Client: The target is the GIY-YIG domain-containing protein from Roseovarius aestuarii: MNTTVTWTGNSGSQYRFDVFPVGTQFNPISGVYVACRRLITGQFEALYVGETQSFKDRLNVNAGNHDGLRCAARNGMTHIGAIVSTSSAERLRIETDLRHGLNPSCNKQSVNPRLNMRRR

The starting minibinder is: NFSSEGLNELFDDIFDKLKRLRDAYLKDPKNEKAKIEYLEFAYSLVEAAKVMSPKNRKEFISNLEGALDPETLKEFKKKLKEAMSQ

The two are predicted to dock like this:
Amino acid sequence: MNTTVTWTGNSGSQYRFDVFPVGTQFNPISGVYVACRRLITGQFEALYVGETQSFKDRLNVNAGNHDGLRCAARNGMTHIGAIVSTSSAERLRIETDLRHGLNPSCNKQSVNPRLNMRRR
Amino acid sequence: NFSSEGLNELFDDIFDKLKRLRDAYLKDPKNEKAKIEYLEFAYSLVEAAKVMSPKNRKEFISNLEGALDPETLKEFKKKLKEAMSQ
């Protein structure tokens, strides 16, 4: 059984994600992911958008060292949306479009110009 | 705890959120918003438990004993049993 969610980017493009419960074991394939919270309405609120060369590395092996995923967990993450994309340029384009279109709370970090901290 | 590899810290954050929601609900049980927010999050984790290995699922439920009130834990286990039978 395969749950899907469609999110719309800033460009108006629609992206259909396969959605999995937190704790799902992922294969080491490339793509864009959305940490999200399932609401009682059945809708999914996007908490963090990122891209990776390996879902397994980002979402399983190294999730605990990723500030965006830790933020999402603290804010009620229940699921992760995933869309496979093998092109680095395409992954970055999709991630940026969704980040701007959805404006997820965990992608919004106060950037101190003197400290310059960034996570993807 | 969980089989390792970064997920322990992530689930620690999830359990901390759950404990905060539980405490807010128990402090004011007549607050319907607090009740819904707590139970919605707690029961959404049934799906996470379903995809875990048997070893990790046992550990996950053990940690839930510290994060859920007894009545909610009982209902969680019932929902998990139902979900696993599908």
């Amino acid at each position: 059984m395969n749950t899907t969610v469609t999110w719309t980017g800033n460009s108006g493009s629609q992206y259909r994600f396969d959605v999995f419960p937190v704790g799902t074991q992922f294969n080491p394939i490339s793509g864009v992911y959305v940490a999200c919270r399932r609401l009682i309405t059945g809708q999914f609120e996007a908490l963090y958008v990122g891209e990776t060369q390996s879902f397994k590395d980002r979402l399983n092996v190294n999730a605990g060292n990723h500030d965006g995923l830790r933020c999402a967990a603290r804010n009620g993450m229940t699921h992760i949306g995933a869309i496979v994309s093998t092109s680095s340029a395409e992954r970055l384009r999709i991630e940026t479009d969704l980040r701007h279109g959805l404006n997820p709370s965990c992608n919004k970090q106060s950037v101190n110009p003197r400290l310059n901290m960034r996570r993807r | 705890n969980f089989s390792s590899e970064g997920l322990n810290e992530l689930f620690d954050d999830i359990f901390d959120k759950l404990k905060r929601l539980r405490d807010a609900y128990l402090k004011d049980p007549k607050n319907e918003k607090a009740k819904i927010e707590y139970l919605e999050f707690a029961y959404s984790l049934v799906e996470a438990a379903k995809v875990m290995s048997p070893k990790n699922r046992k550990e996950f439920i053990s940690n839930l004993e510290g994060a859920l009130d007894p009545e909610t834990l009982k209902e969680f286990k019932k929902k998990l049993k139902e979900a696993m039978s599908q």

Consultant: All structures and outcomes here come from computation, with nothing measured in an experiment.

Client: Binder Glu47, on helix 2, rests against target Pro21 and hydrogen-bonds to target His79. What does glycine in its place do?

Consultant: It greatly loosens the predicted interaction, and no reliable bound arrangement emerges. Glycine removes the side chain making those contacts and may also destabilize the helix. The starting design remains the incumbent, our best so far.

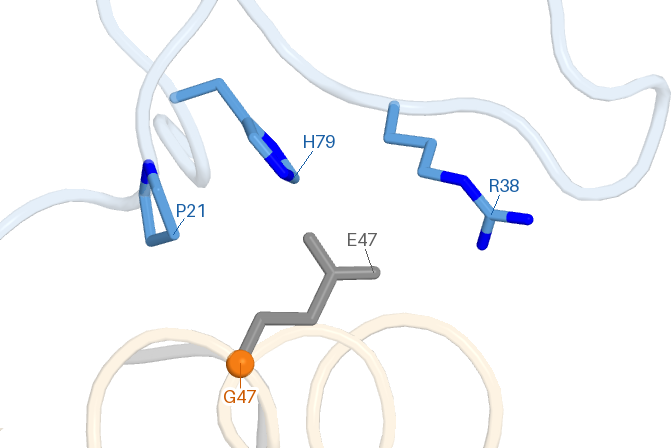
Glycine in place of Glu47, overlaid on the earlier pose, with the old side chain gray, the new residue orange, and target Pro21, Arg38 and His79 blue. Throughout, dashed lines are the polar contacts of just the one model drawn; the text goes by what most predictions agree on, which may be fewer bonds.

Client: Binder Ile36 only grazes target Ile40. How does a variant with lysine there stack up?

Consultant: Far behind the incumbent in predicted binding, with no convincing placement on the target. A positive charge may be unwelcome here, but so faint a contact doesn't explain the loss.

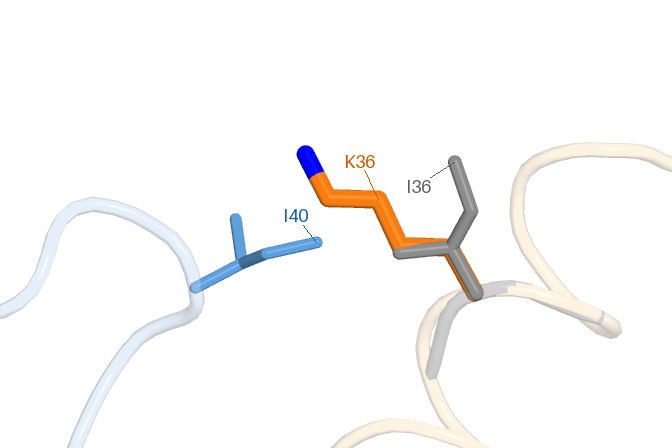
Lysine in place of Ile36, overlaid on the earlier pose beside target Ile40.

Client: Would the binder hold more firmly with glutamine in place of Glu5, which brushes target Asn60 and Val61, and valine in place of Glu47, the partner of target Pro21 and His79?

Consultant: No, it is predicted to hold much less firmly, and its position becomes uncertain. Valine cannot supply glutamate's hydrogen bond and suits helices poorly, though either substitution could contribute.

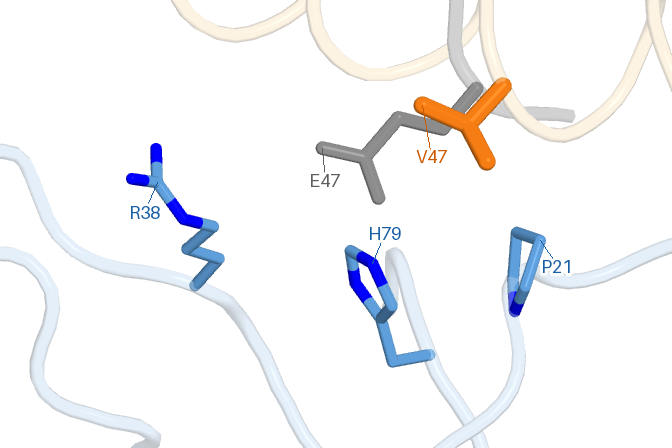
Valine in place of Glu47, with target Pro21, Arg38 and His79.

Client: Binder Lys17, on helix 1, lies against target Gly76. What does alanine there do?

Consultant: Nothing notable; the modelled interaction holds. Alanine meets target Arg74 instead, suggesting that the long, charged side chain is dispensable. The substitution isn't carried forward.

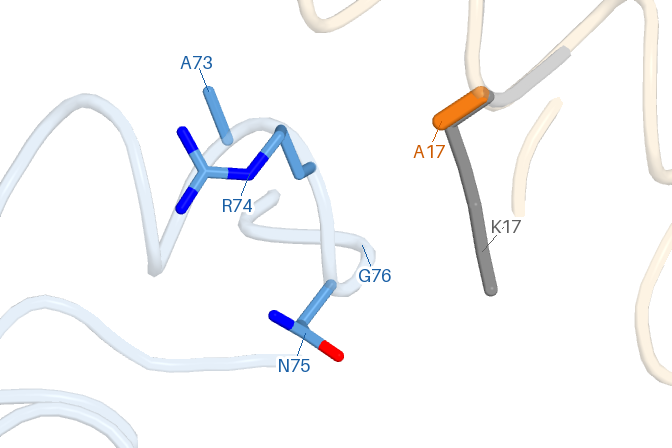
Alanine in place of Lys17, with target Ala73, Arg74, Asn75 and Gly76.

Client: How does glycine in place of Ile14, with glutamine in place of Glu47, compare? The isoleucine touches target Val22 and Ala73, the glutamate target Pro21 and His79.

Consultant: Far behind the incumbent on computed binding. The binder shifts, its Gly14 barely reaching target Arg74 and its Gln47 barely reaching target Thr78. Binder Phe2 picks up target Gly23, Gln25 and Asn60, but binder Phe11 and Asp13 lose contacts. Removing a hydrophobic anchor and removing a charge could both matter.

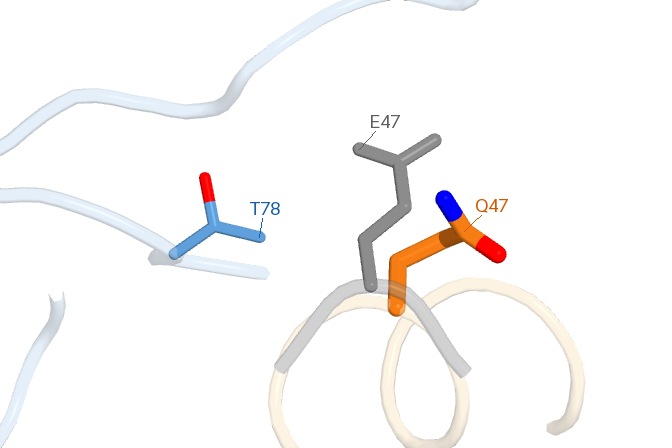
Glutamine in place of Glu47 near target Thr78, with the old binder overlaid on the new pose.

Client: Binder Leu10 nestles among target Leu69, Arg70, Ala73 and Met77. Would tryptophan there give a firmer hold?

Consultant: No, a far weaker one is predicted, without a dependable docking position. The bulky ring probably cannot fit where leucine sits against the target helix.

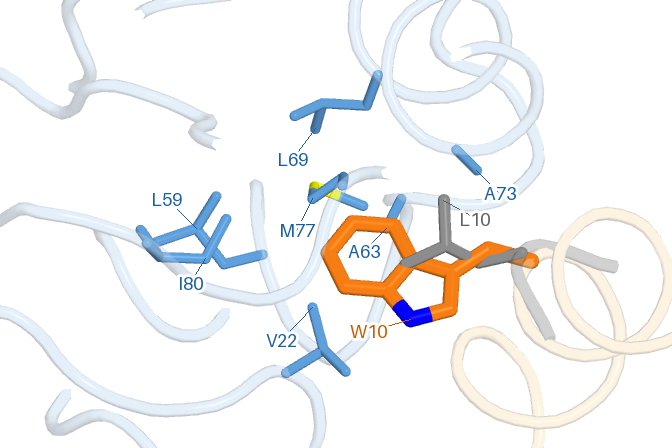
Tryptophan in place of Leu10, with surrounding target residues including Leu69, Ala73 and Met77.

Client: Binder Glu9 touches target Gly64. Tell me what glutamine in its place does.

Consultant: The predicted interaction hardly changes, so the incumbent stays. Glutamine is similar in size and keeps that contact, which apparently needs no charge.

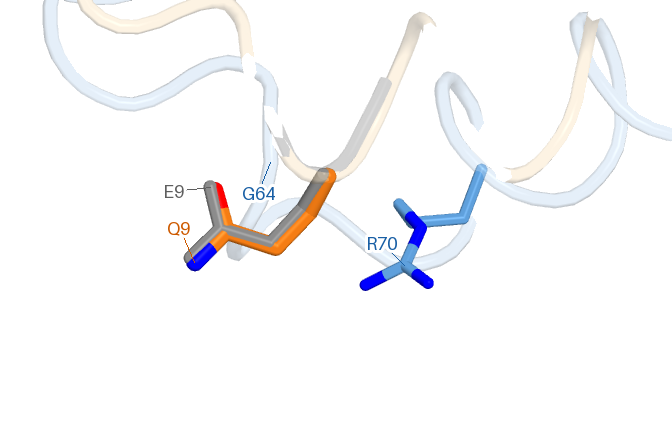
Glutamine in place of Glu9, with target Gly64 and Arg70.

Client: Take tyrosine in place of Phe41, which lies on target Gly76 and Thr78, and histidine in place of Ala48, which touches target Val22. Where does that variant stand?

Consultant: Far behind on predicted binding. Tyrosine keeps the old contacts and hydrogen-bonds to the backbone of target Met77. Histidine meets target Pro21, Val22 and Thr78, bonding to the last one's backbone, while binder Ser44 loses that threonine. Crowding may outweigh the added bonds, but neither substitution can be singled out.

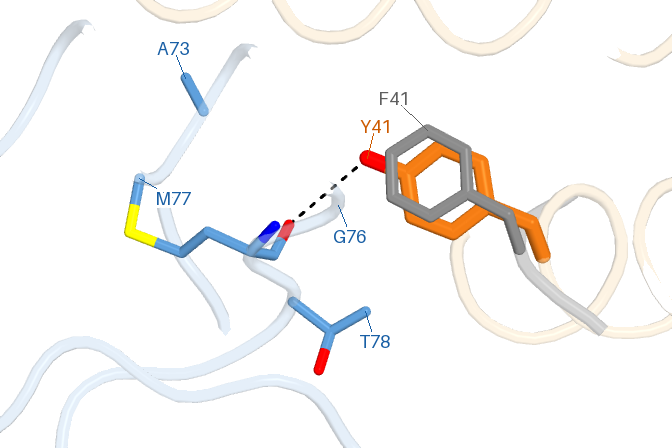
Tyrosine in place of Phe41, with target Ala73, Gly76, Met77 and Thr78.

Client: Binder Asp13 forms a salt bridge with target Arg70 and also touches target Ala73 and Arg74. Would arginine there hold more firmly?

Consultant: No, much less firmly, by prediction. The binder moves, and its new arginine pairs with target Glu51 and hydrogen-bonds to target Gln53, close to the like charge of target Arg91. Binder Phe11, Ile14 and Glu40 lose contacts. Repulsion from the target's Arg70 and Arg74 plausibly drives the move.

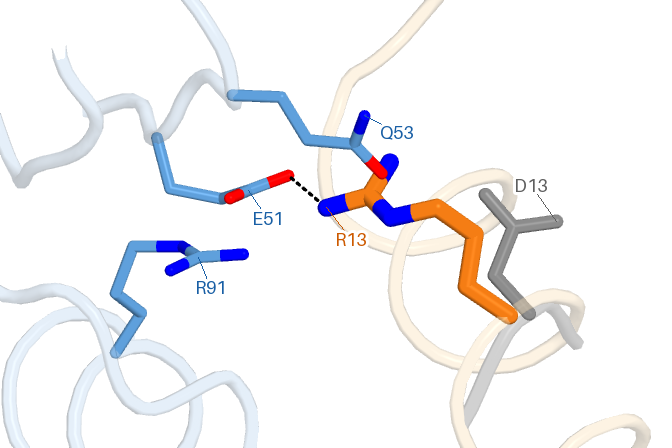
Arginine in place of Asp13 near target Glu51, Gln53 and Arg91, with the old binder overlaid on the new pose.

Client: What do lysine in place of Ala34 and leucine in place of Met52 do? Neither original residue consistently touches the target.

Consultant: They tighten the predicted interaction, and this variant becomes the incumbent. The lysine makes no lasting contact, while binder Leu52, in a loop, and its neighbour Val51 both settle against target Gly23. Binder Phe11 leaves that glycine, and binder Glu40 loses target Leu39 and its bond to the backbone of target Ile40. Nonpolar cover over the glycine may explain the gain, though the substitutions aren't tested separately.

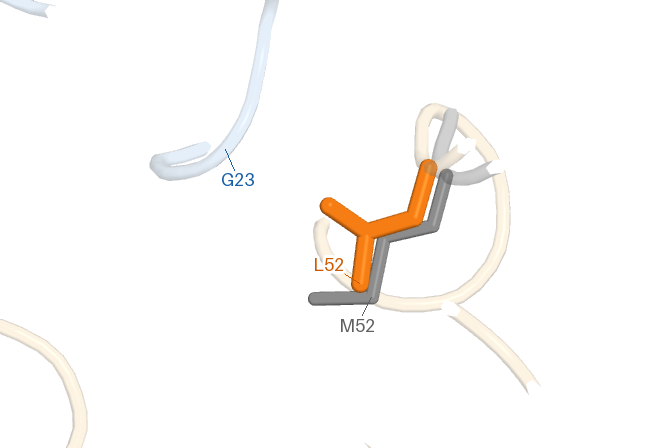
Leucine in place of Met52, with target Gly23.

Client: Binder Ala48 sits against target Val22. How does serine there stack up against the new incumbent?

Consultant: Ahead in predicted binding, so it is carried forward alongside Lys34 and Leu52. Serine hydrogen-bonds to the backbone of target Val22. It probably supplies a polar partner while staying small enough for a space that histidine may have crowded.

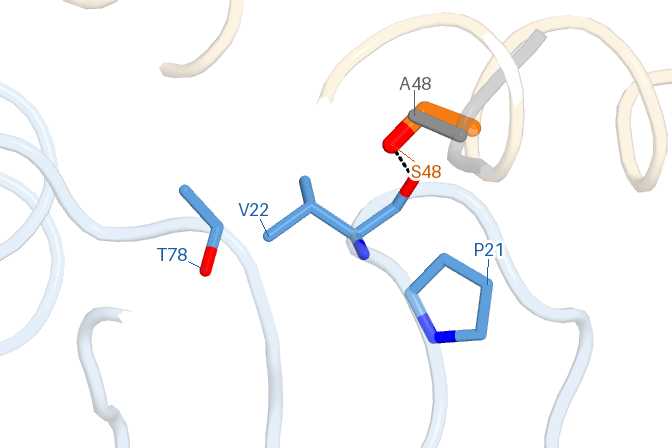
Serine in place of Ala48, with target Pro21, Val22 and Thr78.

Client: Binder Glu47 now has a salt bridge to target Arg38, besides meeting Pro21 and His79. Would aspartate there bind more firmly, together with alanine in place of Glu59, which lies off the interface on helix 3?

Consultant: No, the expected hold is about the same, and the incumbent stays. Aspartate keeps the salt bridge and the hydrogen bond to target His79, so a shorter acid seems adequate. The alanine has no stable target partner.

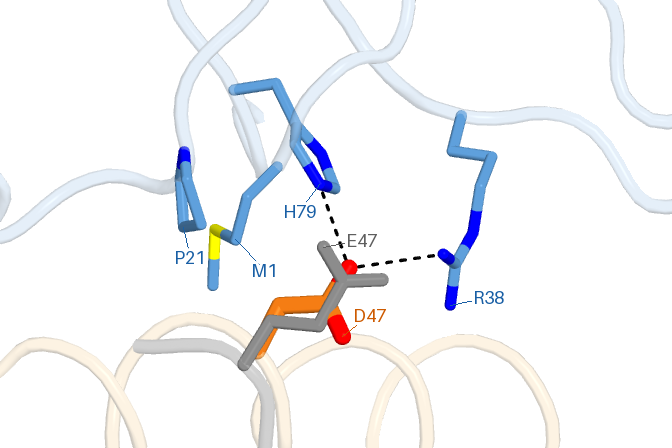
Aspartate in place of Glu47, with target Met1, Pro21, Arg38 and His79.

Client: Binder Ser44 touches target Thr78, and binder Val51 covers target Pro21, Gly23 and Thr24. What happens with glycine in place of Ser44 and lysine in place of Val51?

Consultant: The modelled interaction loosens. Glycine only skims target Thr78 and His79, and lysine keeps target Pro21 and Thr24 but misses Gly23. A new salt bridge from binder Glu40 to target Arg37 doesn't compensate. Poorer packing at either position could be responsible.

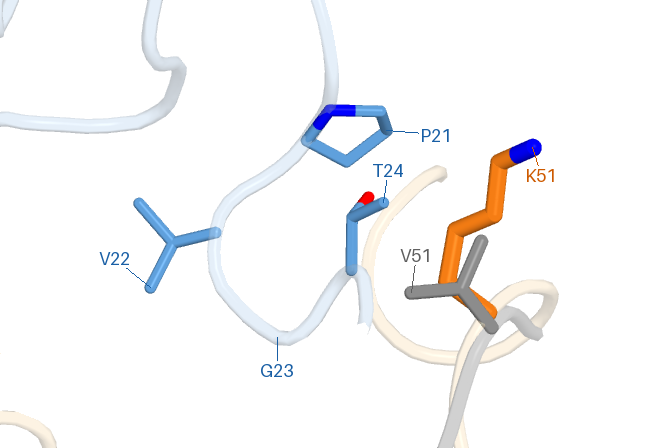
Lysine in place of Val51, with target Pro21, Val22, Gly23 and Thr24.

Client: How does threonine in place of Ile36, still just grazing target Ile40, compare?

Consultant: Roughly level in predicted binding, and it isn't kept. The contact stays faint. That suggests the earlier loss here reflects lysine's charge or length more than a need for isoleucine.

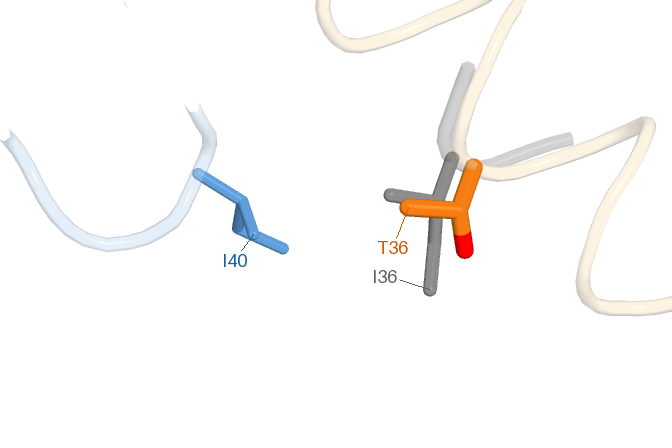
Threonine in place of Ile36, with target Ile40.

Client: Would the grip be firmer with serine in place of Glu47, which engages target Pro21, Arg38 and His79?

Consultant: No, the computed grip is weaker. Serine still touches the proline but makes neither the salt bridge nor the hydrogen bond. Elsewhere, binder Val51 loses target Pro21, and binder Glu9 trades its packing for a salt bridge with target Arg70. Serine presumably lacks the reach and charge that either acid offers.

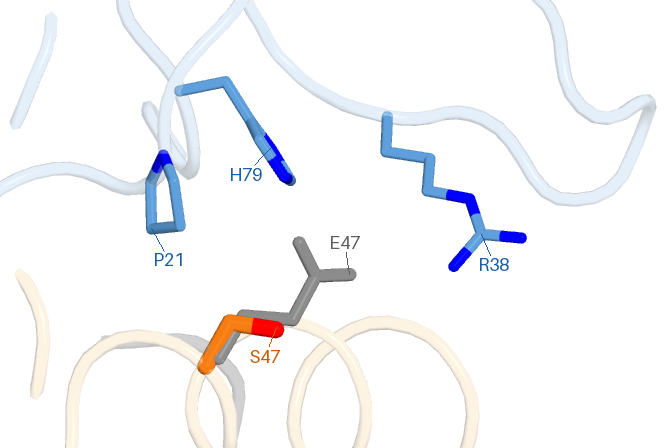
Serine in place of Glu47, with target Pro21, Arg38 and His79.

Client: Binder Glu5 lightly brushes target Gln25, Asn60 and Val61. What does lysine there do?

Consultant: Little; the predicted interaction holds, as does the incumbent. Lysine finds no regular partner, so this loop position seems too peripheral for its charge to matter much.

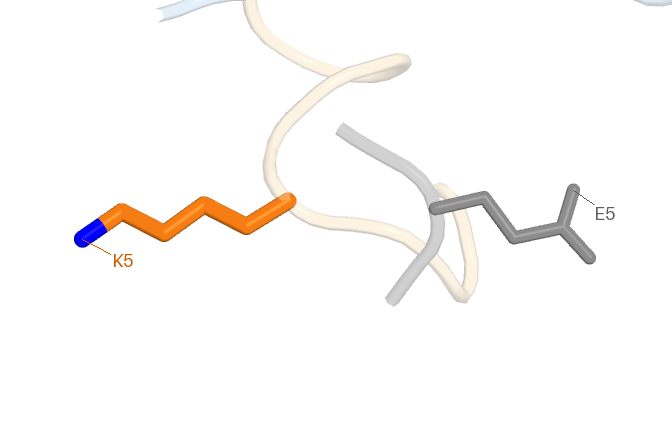
Lysine in place of Glu5, with the old binder overlaid on the new pose and no target residue near enough to draw.

Client: How does the binder fare with glycine in place of Lys17, which contacts target Gly76, and tryptophan in place of Arg20, which scarcely reaches target Arg74?

Consultant: It falls behind the incumbent in modelled binding. Glycine loses touch with the target, while tryptophan lies against target Arg118 and Arg119, near the chain's end. Since alanine is tolerated at binder position 17, glycine may be weakening the helix, or the tryptophan may be at fault.

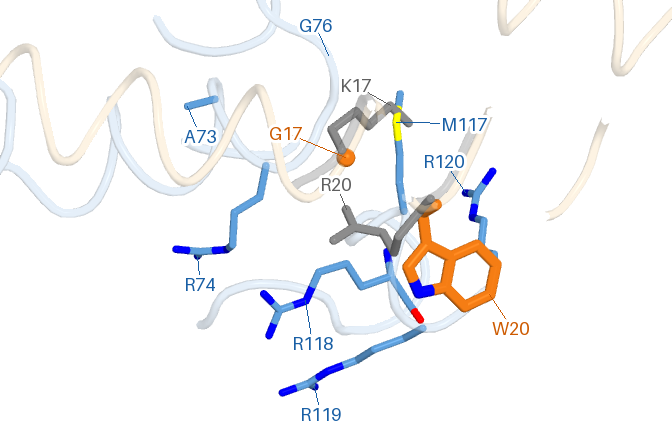
Tryptophan in place of Arg20 and glycine in place of Lys17, with target residues including Arg74, Gly76, Arg118 and Arg119.

Client: Would methionine in place of Leu10 and alanine in place of Glu40 hold more firmly? The leucine sits among target Leu69, Arg70, Ala73 and Met77, the glutamate against target Ile40.

Consultant: No, about as firmly as before in the prediction, so neither is adopted. Methionine touches target Ala63, Leu69 and Met77, probably flexing to fit where tryptophan cannot. Alanine barely meets target Ile40. Binder Glu47 also loses its salt bridge to target Arg38, hinting that this bridge alone isn't essential.

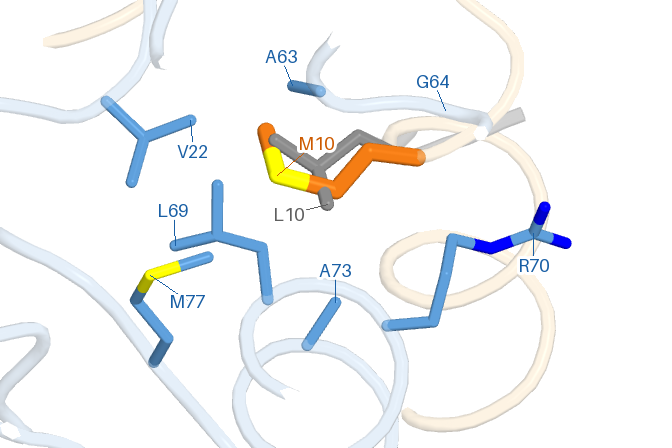
Methionine in place of Leu10, with target residues including Ala63, Leu69 and Met77.

Client: What does methionine in place of Phe41, over target Gly76 and Thr78, do to the interaction?

Consultant: Nothing notable is predicted, and the incumbent stands. Methionine covers the same residues, so hydrophobic bulk seems to suffice without an aromatic ring.

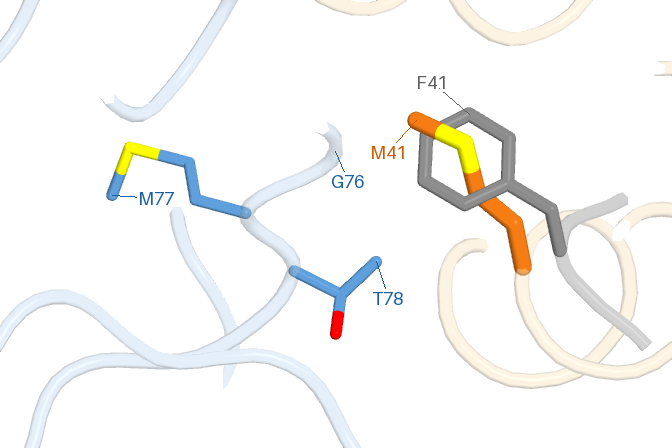
Methionine in place of Phe41, with target Gly76, Met77 and Thr78.

Client: Which design is best overall?

Consultant: The one with lysine in place of Ala34, serine in place of Ala48 and leucine in place of Met52. Its interface is confidently modelled, and its predicted binding is far better than the starting design's: NFSSEGLNELFDDIFDKLKRLRDAYLKDPKNEKKKIEYLEFAYSLVESAKVLSPKNRKEFISNLEGALDPETLKEFKKKLKEAMSQ

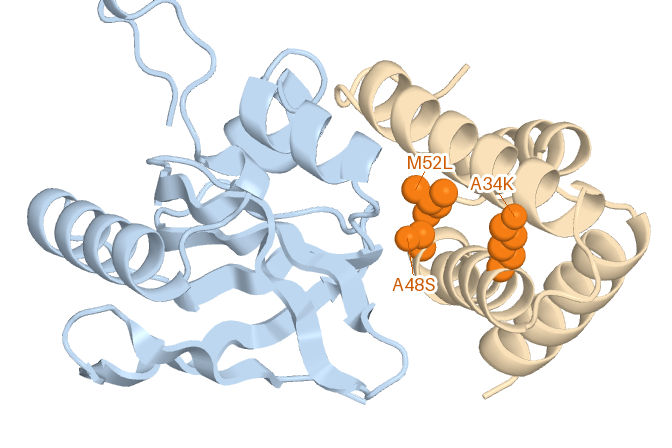
The whole final complex, with the target pale blue, the binder pale orange and the side chains that differ from the start as orange spheres.

Client: What does this target want from a binder?

Consultant: On binder helix 1, the predictions favor leucine, or perhaps methionine, at position 10 against target Leu69 and Met77, and aspartate at 13 facing target Arg70. Hydrophobic Phe11 and Ile14 on the binder cover target Val22, while binder Gly6 makes backbone hydrogen bonds with target Asn60 and Gly64, though none of these roles is tested alone.

Along helix 2 and the following loop, they favor a sizeable hydrophobic residue at 41 over target Gly76 and Thr78, an acid at 47 beside target His79 and Arg38, and a small hydrogen-bonding serine at 48 for the backbone of target Val22. Nonpolar residues at 51 and 52 appear to suit the target loop around Gly23, on evidence from paired substitutions.

Binder positions 5, 9 and 17 allow some latitude. The predictions disfavor tryptophan at 10, arginine at 13, lysine at 36 and losing the acid at 47, and, less certainly, glycine in the contacting helices or enlarging 41 and 48 together. New contacts seem to help only when they fit around the existing anchors.